Engineer: A tryptophan sits in a helix at the binding site of our target, a DUF2442 domain-containing protein from Bacteroidota.

Target sequence: MSRLTASNVWFSENRIFMELSDGRIIGCPTQWFPRLDKAPIEQKNKWELIAGGTGVHWEDLDEDLSVEGMLTFRK

Starting nanobody: QVQLVESGGGSVQAGGSLRLSCAASGNTRLISRFGWFRQAPGKEREGVAALKTLSGRTYYADSVKGRFTVSLDNAKNTVYLQMNSLKPEDTALYYCAAKLFTYSSTYNPFEGYDYWGQGTQVTVSA

Folding the sequences together gives this model.
């Protein structure tokens, strides 16, 4: 089974958005991720894809988000 | 729904080596971090080593740094703890633990673990 990957990440209106390899766009409140939520937009935009695109990483925040985790994440 | 089974514990003389294994099963794609912990009799459980699954970044307690190495075999869903230059002070019940992706209320590599194994005993004689 091929794994879903992210192709793009952006922030708008207190949400983080990811465009996925199957064409979906998902959005989650940034409050779910406190280090991202508190970071200035310039730092939020310094993301990189990791693990073949199945994860998104912010080196300066030591924050890793799983694409699959975002789809199944619960408060 | 993650199960963790440790193996590889045993008795060795000081200076020896052991390699612990922790086989993960179930919904393992949601694991964000593996951790190794230990508890000696009469002491609190303490973090030993941790590994973030996506980035591969590792963390170690000062007491084991340079002697222990944590690693992950993604194909086998198995995390390892290579323990070299063992000391009697390393004698403890060793646990594997896993943290799922969830709210990031803490970034301490030894906090927030959701699933725990039953432990494997390591005994180091002088």
């Amino acid at each position: 089974m091929s794994r879903l990957t992210a192709s793009n990440v952006w922030f708008s209106e207190n949400r983080i958005f990811m465009e996925l390899s199957d064409g979906r766009i998902i959005g989650c409140p940034t409050q779910w991720f406190p280090r991202l939520d508190k970071a200035p937009i310039e730092q939020k935009n310094k993301w990189e894809l990791i693990a073949g695109g199945t994860g998104v990483h912010w080196e300066d925040l030591d924050e890793d988000l799983s694409v699959e985790g975002m789809l199944t994440f619960r408060k | 729904q993650v199960q963790l089974v440790e193996s590889g514990g045993g008795s060795v003389q000081a200076g020896g080596s052991l390699r612990l294994s922790c086989a993960a099963s179930g919904n393992t794609r949601l694991i964000s971090r593996f951790g190794w912990f230990r508890q000696a009799p009469g002491k609190e459980r303490e973090g030993v080593a941790a590994l973030k699954t996506l980035s591969g970044r590792t963390y170690y307690a000062d007491s084991v740094k340079g002697r222990f190495t944590v690693s992950l075999d993604n194909a086998k869903n198995t995390v390892y703890l290579q323990m070299n230059s063992l000391k009697p002070e390393d004698t403890a019940l060793y646990y594997c633990a896993a943290k799922l992706f969830t709210y990031s209320s803490t970034y301490n590599p030894f906090e927030g673990y959701d699933y725990w194994g039953q432990g494997t005993q390591v005994t180091v004689s002088a």

Analyst: Every structure and binding effect here comes from calculation rather than measurement. Residues are numbered sequentially along each chain, not by an antibody scheme, and all replacements are in the nanobody.

Engineer: Take S104R in CDR3, where the serine only grazes target W32 and P34. Is this candidate a weaker or stronger partner than the starting design?

Analyst: Stronger, the prediction says. R104 rests against target W32, and their backbones form a hydrogen bond. The longer side chain probably covers aromatic surface that serine leaves bare. This candidate becomes the current lead.

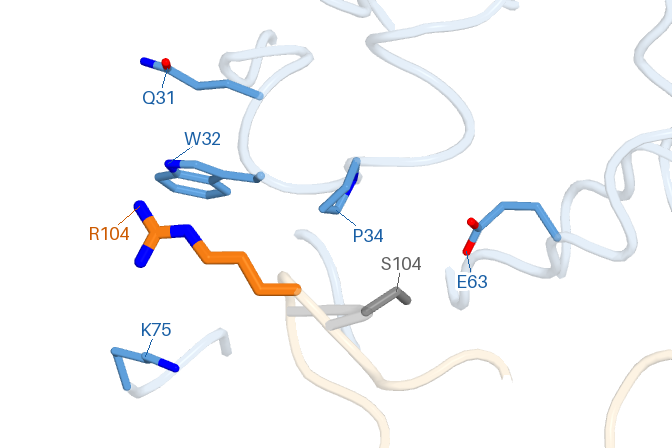
S104R beside target Q31, W32 and P34, with the old side chain in gray, the new one in orange and target residues in blue. Each close-up shows one of several predicted models, with close polar atoms joined by dashes; the text goes by what most predictions agree on, which may be fewer bonds.

Engineer: R29 in CDR1 forms a salt bridge with target E68 and lies against the similarly charged target R3. Is complex formation favoured or disfavoured by R29K?

Analyst: Disfavoured, in the model. K29 makes no lasting contact with the target. It keeps the charge, but may lack the reach and broad guanidinium group needed to hold target E68. R29 stays.

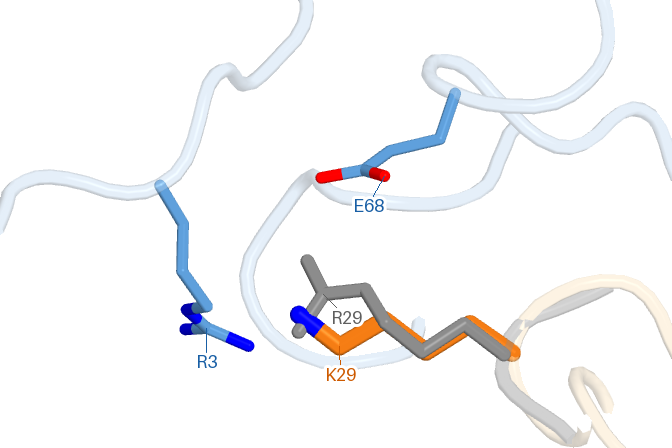
R29K with target R3 and E68.

Engineer: T102 in CDR3 just brushes target F73. What consequence does T102W have for binding?

Analyst: Predicted binding becomes much weaker. W102 lies against target F73, but nanobody F101 loses that same partner, L54 leaves target G55, and R104 loses its backbone bond to target W32. The bulky ring seems to displace its neighbours, so T102 is kept.

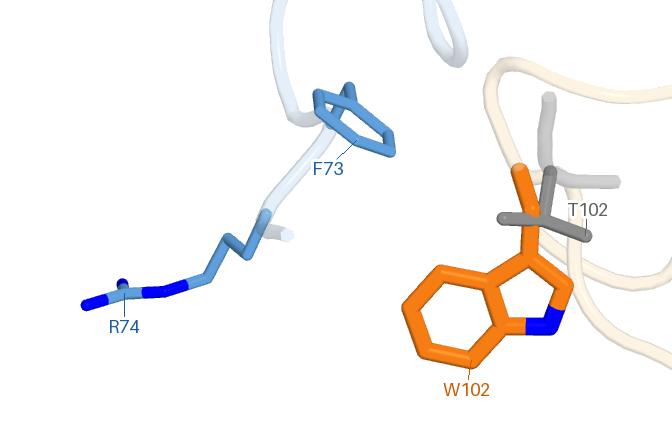
T102W with target F73 and R74.

Engineer: Y103 in CDR3 sits against target W32, F73 and K75. Does Y103T favour or disfavour binding?

Analyst: It favours binding, as computed, although T103 only skims target F73 and R74. Nanobody T102 now meets target G69, and F101 meets target D64. Meanwhile, nanobody K52 loses its salt bridge to target D64 and nears the positive target R35, and L54 leaves target G55. Perhaps the smaller residue lets the loop settle better. The current lead now carries S104R and Y103T.

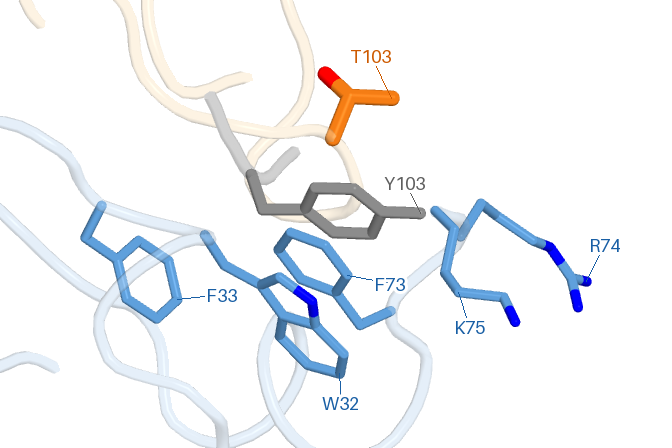
Y103T with target W32, F73, R74 and K75.

Engineer: F101 in CDR3 lies on the target strand at D64, L65 and S66. Does F101L make a weaker or stronger partner?

Analyst: Far weaker, it appears from the model, which cannot place this candidate reliably. Leucine is also hydrophobic, so the broad, flat ring may be what this surface needs. F101 remains.

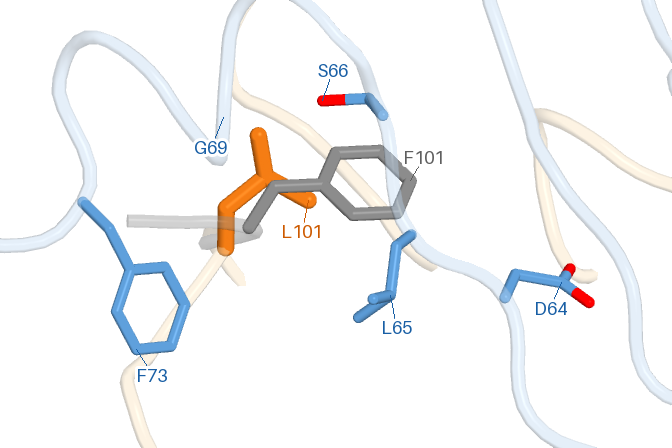
F101L with target D64, L65 and S66.

Engineer: Y107 in CDR3 contacts target P34, R35 and K38, and its backbone hydrogen-bonds to that arginine. Is the complex favoured or disfavoured by Y107N?

Analyst: Disfavoured, by prediction. The backbone bond survives, but the packing disappears. Asparagine is probably too short and polar to cover the proline and the hydrocarbon stretches of the target's basic side chains. The current lead stands.

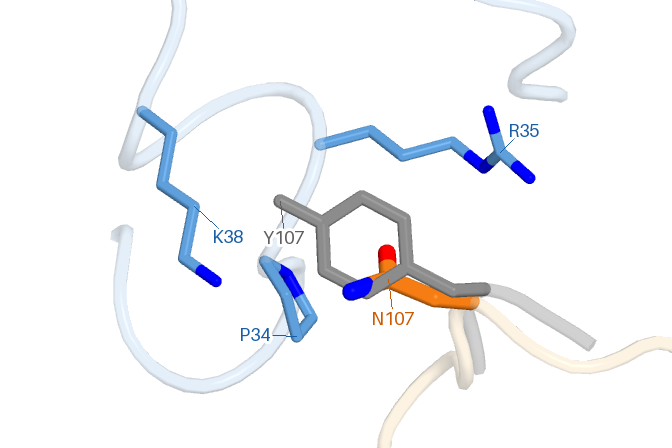
Y107N with target P34, R35 and K38.

Engineer: K52 in CDR2 makes a salt bridge with target D62 and a hydrogen bond to its backbone, though it is close to target R35. What does K52I do to binding?

Analyst: Binding is expected to become much weaker. I52 merely grazes target D64 and can make neither bond. Holding target D62 evidently outweighs any relief from the nearby positive charge, so K52 stays.

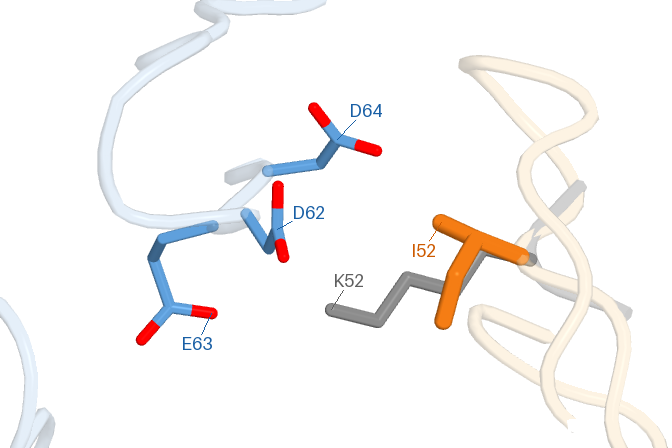
K52I with target D62, E63 and D64.

Engineer: In the current lead, R104 lies on target W32 and F73 and hydrogen-bonds to the backbone of target Q31. Comment on whether R104L favours or disfavours binding.

Analyst: It disfavours binding in the model. L104 keeps both aromatic contacts, and nanobody T102 gains one with target F73, but the hydrogen bond is gone. Arginine's polar tip may add something that packing alone cannot. R104 is retained.

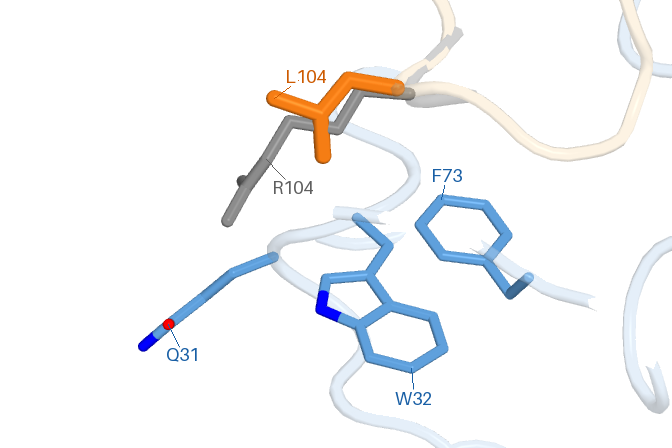
R104L with target Q31, W32 and F73.

Engineer: S55 in CDR2 hydrogen-bonds to target D64. Is the S55K candidate a weaker or stronger partner?

Analyst: Apparently neither; the predictions are about level. K55 trades that bond for a salt bridge with target E48 and contact with target I50 and H57, while nanobody K52 no longer crowds target R35. Gains and losses may cancel, and the current lead keeps S55.

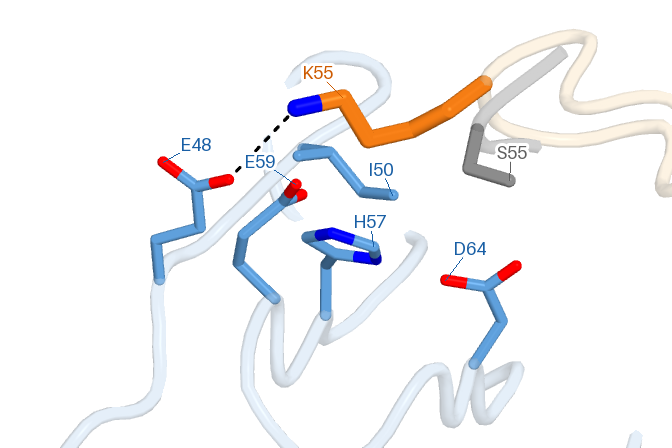
S55K with target E48, I50, H57 and D64.

Engineer: T102 now nestles against target G69 and T72, sharing a backbone hydrogen bond with target R74. Is complex formation favoured or disfavoured by T102K?

Analyst: Strongly disfavoured, as modelled. K102 keeps the backbone bond and touches target T72 and R74, but leaves target G69 and brings its charge close to the arginine's. Repulsion may contribute, though the tryptophan result suggests size matters too. T102 stays.

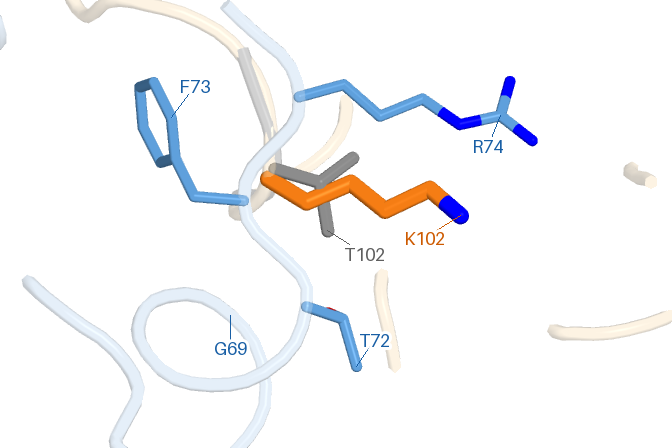
T102K with target G69, T72 and R74.

Engineer: S105 in CDR3 touches target F33, hydrogen-bonds to target E63 and shares a backbone bond with target W32. What consequence does S105M have?

Analyst: Computed binding becomes far weaker. M105 retains only the contact with target F33. Nanobody F101 and T102 lose target D64 and G69, respectively, although CDR2 picks up contacts with target D64 and S66. A long side chain without a hydroxyl probably fits poorly and shifts the loop. S105 is kept.

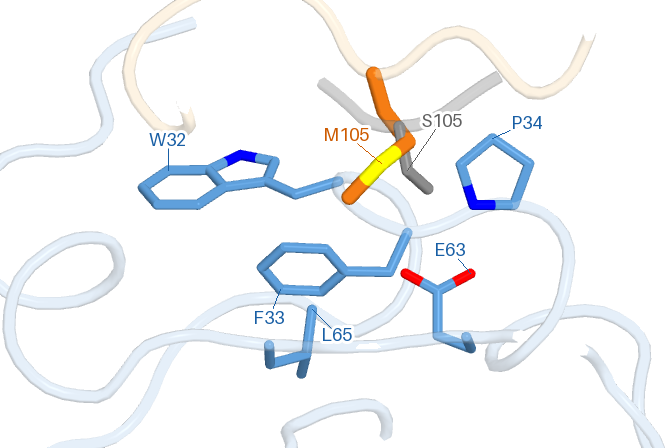
S105M with target W32, F33 and E63.

Engineer: L54 in CDR2 touches target I50 and D64, while Y107 still covers target P34, R35 and K38. Do L54F and Y107M together favour or disfavour binding?

Analyst: They favour it, according to the prediction. F54 spreads across target I50, A51, G55, D64 and S66. M107 loses target K38 but keeps the other contacts and the backbone bond, while nanobody S55 loses its bond to target D64. The ring's wider coverage may help, and methionine preserves packing that asparagine lost, but neither replacement can be credited alone. Both enter the current lead.

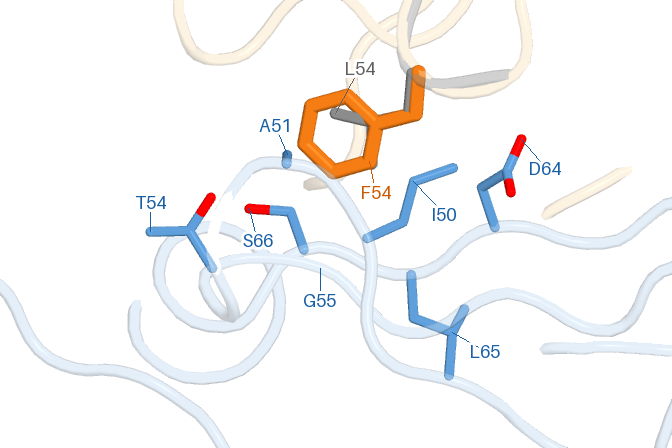
L54F with target I50, A51, G55, D64 and S66.

Engineer: F101 rests on target D64, L65 and S66, and R104 on target W32 and F73. Do F101L and R104Q together make a weaker or stronger partner?

Analyst: Much weaker, it appears, and the model finds no trustworthy placement. F101L alone did likewise in an earlier lead, so this says little about glutamine. Neither replacement is adopted.

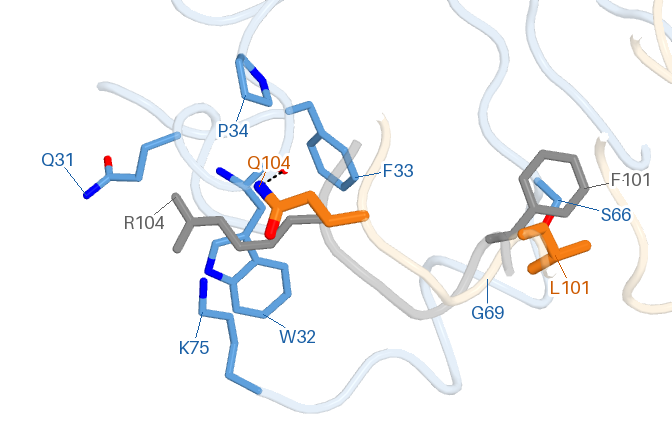
F101L and R104Q with target Q31, W32, S66 and G69.

Engineer: T102 still meets target G69 and T72 and the backbone of target R74. Is the complex favoured or disfavoured by T102L?

Analyst: Heavily disfavoured in the prediction, with no dependable binding arrangement. Aromatic, charged and aliphatic replacements have all fared badly here, and each is larger than threonine. That suggests a tight space against the target helix. T102 remains.

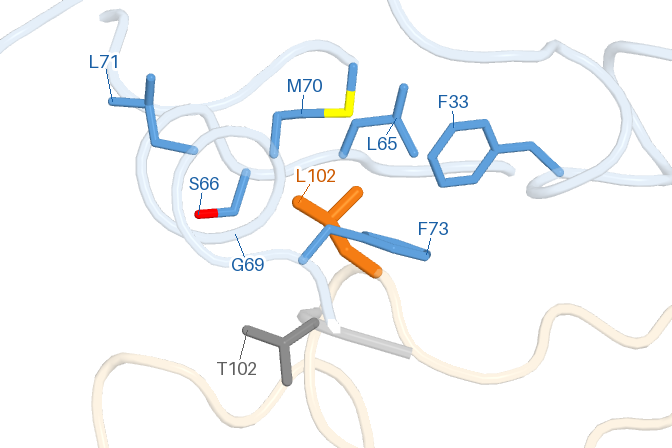
T102L laid onto the earlier design's pose, with target L65, G69, M70 and F73.

Engineer: S105 holds target E63 and the backbone of target W32, and touches target F33. What effect does S105T have on binding?

Analyst: Essentially none; predicted binding is about the same. T105 keeps those interactions and adds packing against target E63, while nanobody R29 also presses on target E68. Set beside the methionine result, this suggests a small hydroxyl-bearing residue is what counts. The current lead keeps serine.

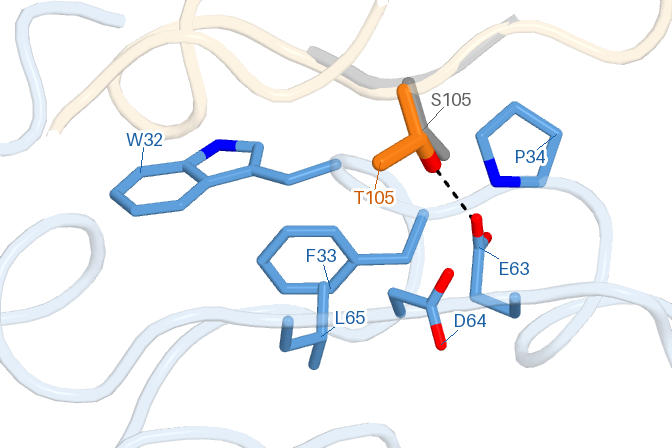
S105T with target W32, F33 and E63.

Engineer: L30 in CDR1 leans on target E68, and S55 now only brushes target I50, H57 and D64. Comment on whether L30W with S55T favours or disfavours binding.

Analyst: The pair strongly disfavours modelled binding. W30 still touches target E68, T55 sits against target H57, and nanobody R104 gains target K75. These contacts do not explain the drop, and the replacements cannot be separated. The current lead is unchanged.

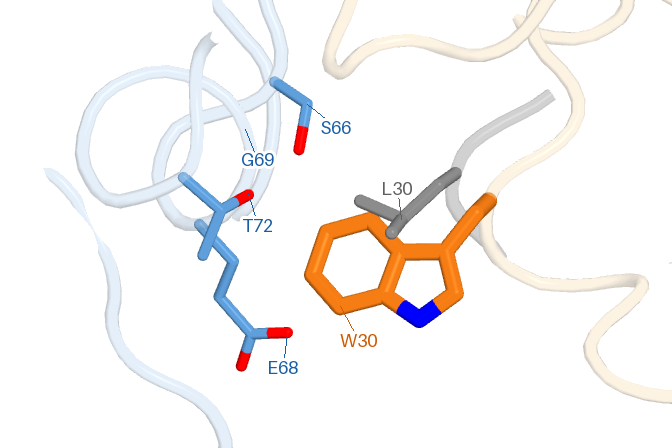
L30W with target S66, E68, G69 and T72.

Engineer: With L30 again on target E68 and S55 skimming target I50, H57 and D64, do L30I and S55G together make a weaker or stronger partner?

Analyst: Far weaker, by prediction, and the candidate cannot be positioned with confidence. Isoleucine branches closer to the backbone and glycine could loosen CDR2, but either or both might be responsible. Neither is carried forward.

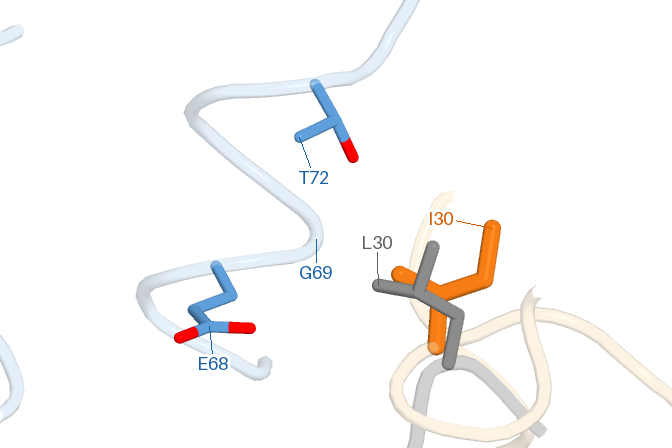
L30I with target E68, G69 and T72.

Engineer: Which design comes out best overall?

Analyst: The one carrying L54F, Y103T, S104R and Y107M. It is predicted to bind far better than the start, with a confidently modelled interface.

Final sequence: QVQLVESGGGSVQAGGSLRLSCAASGNTRLISRFGWFRQAPGKEREGVAALKTFSGRTYYADSVKGRFTVSLDNAKNTVYLQMNSLKPEDTALYYCAAKLFTTRSTMNPFEGYDYWGQGTQVTVSA

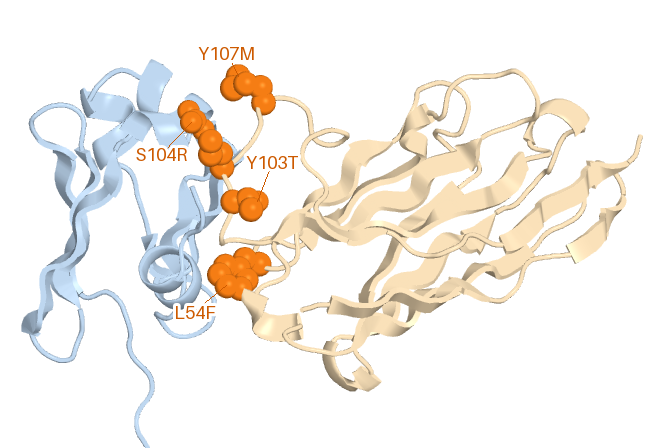
The whole final complex, with the target in pale blue, the nanobody in pale orange and side chains that differ from the start as orange spheres.

Engineer: What does this target want from a binder?

Analyst: The predictions favour a closely fitted CDR3. That means an aromatic ring at 101 on the target's D64 to S66 strand, compact threonines at 102 and 103, and arginine at 104 over target W32 and F73. Position 105 suits serine or threonine, bonded to target E63, and 107 suits a side chain long enough to cover target P34 and R35.

Outside CDR3, they favour positive charges facing the target's acids: nanobody R29 at target E68, and K52 at target D62, which nanobody R57 and Y59 also hold in the model. Phenylalanine at 54, near target I50, is favoured alongside methionine at 107. Leucine at 30 is the cautious choice, though its replacements came only in pairs.

The predictions argue against enlarging 102, losing the ring at 101, putting a long nonpolar residue at 105 or a short polar one at 107, and removing the charge at 52. Even keeping the charge, as in R29K, need not preserve a salt bridge.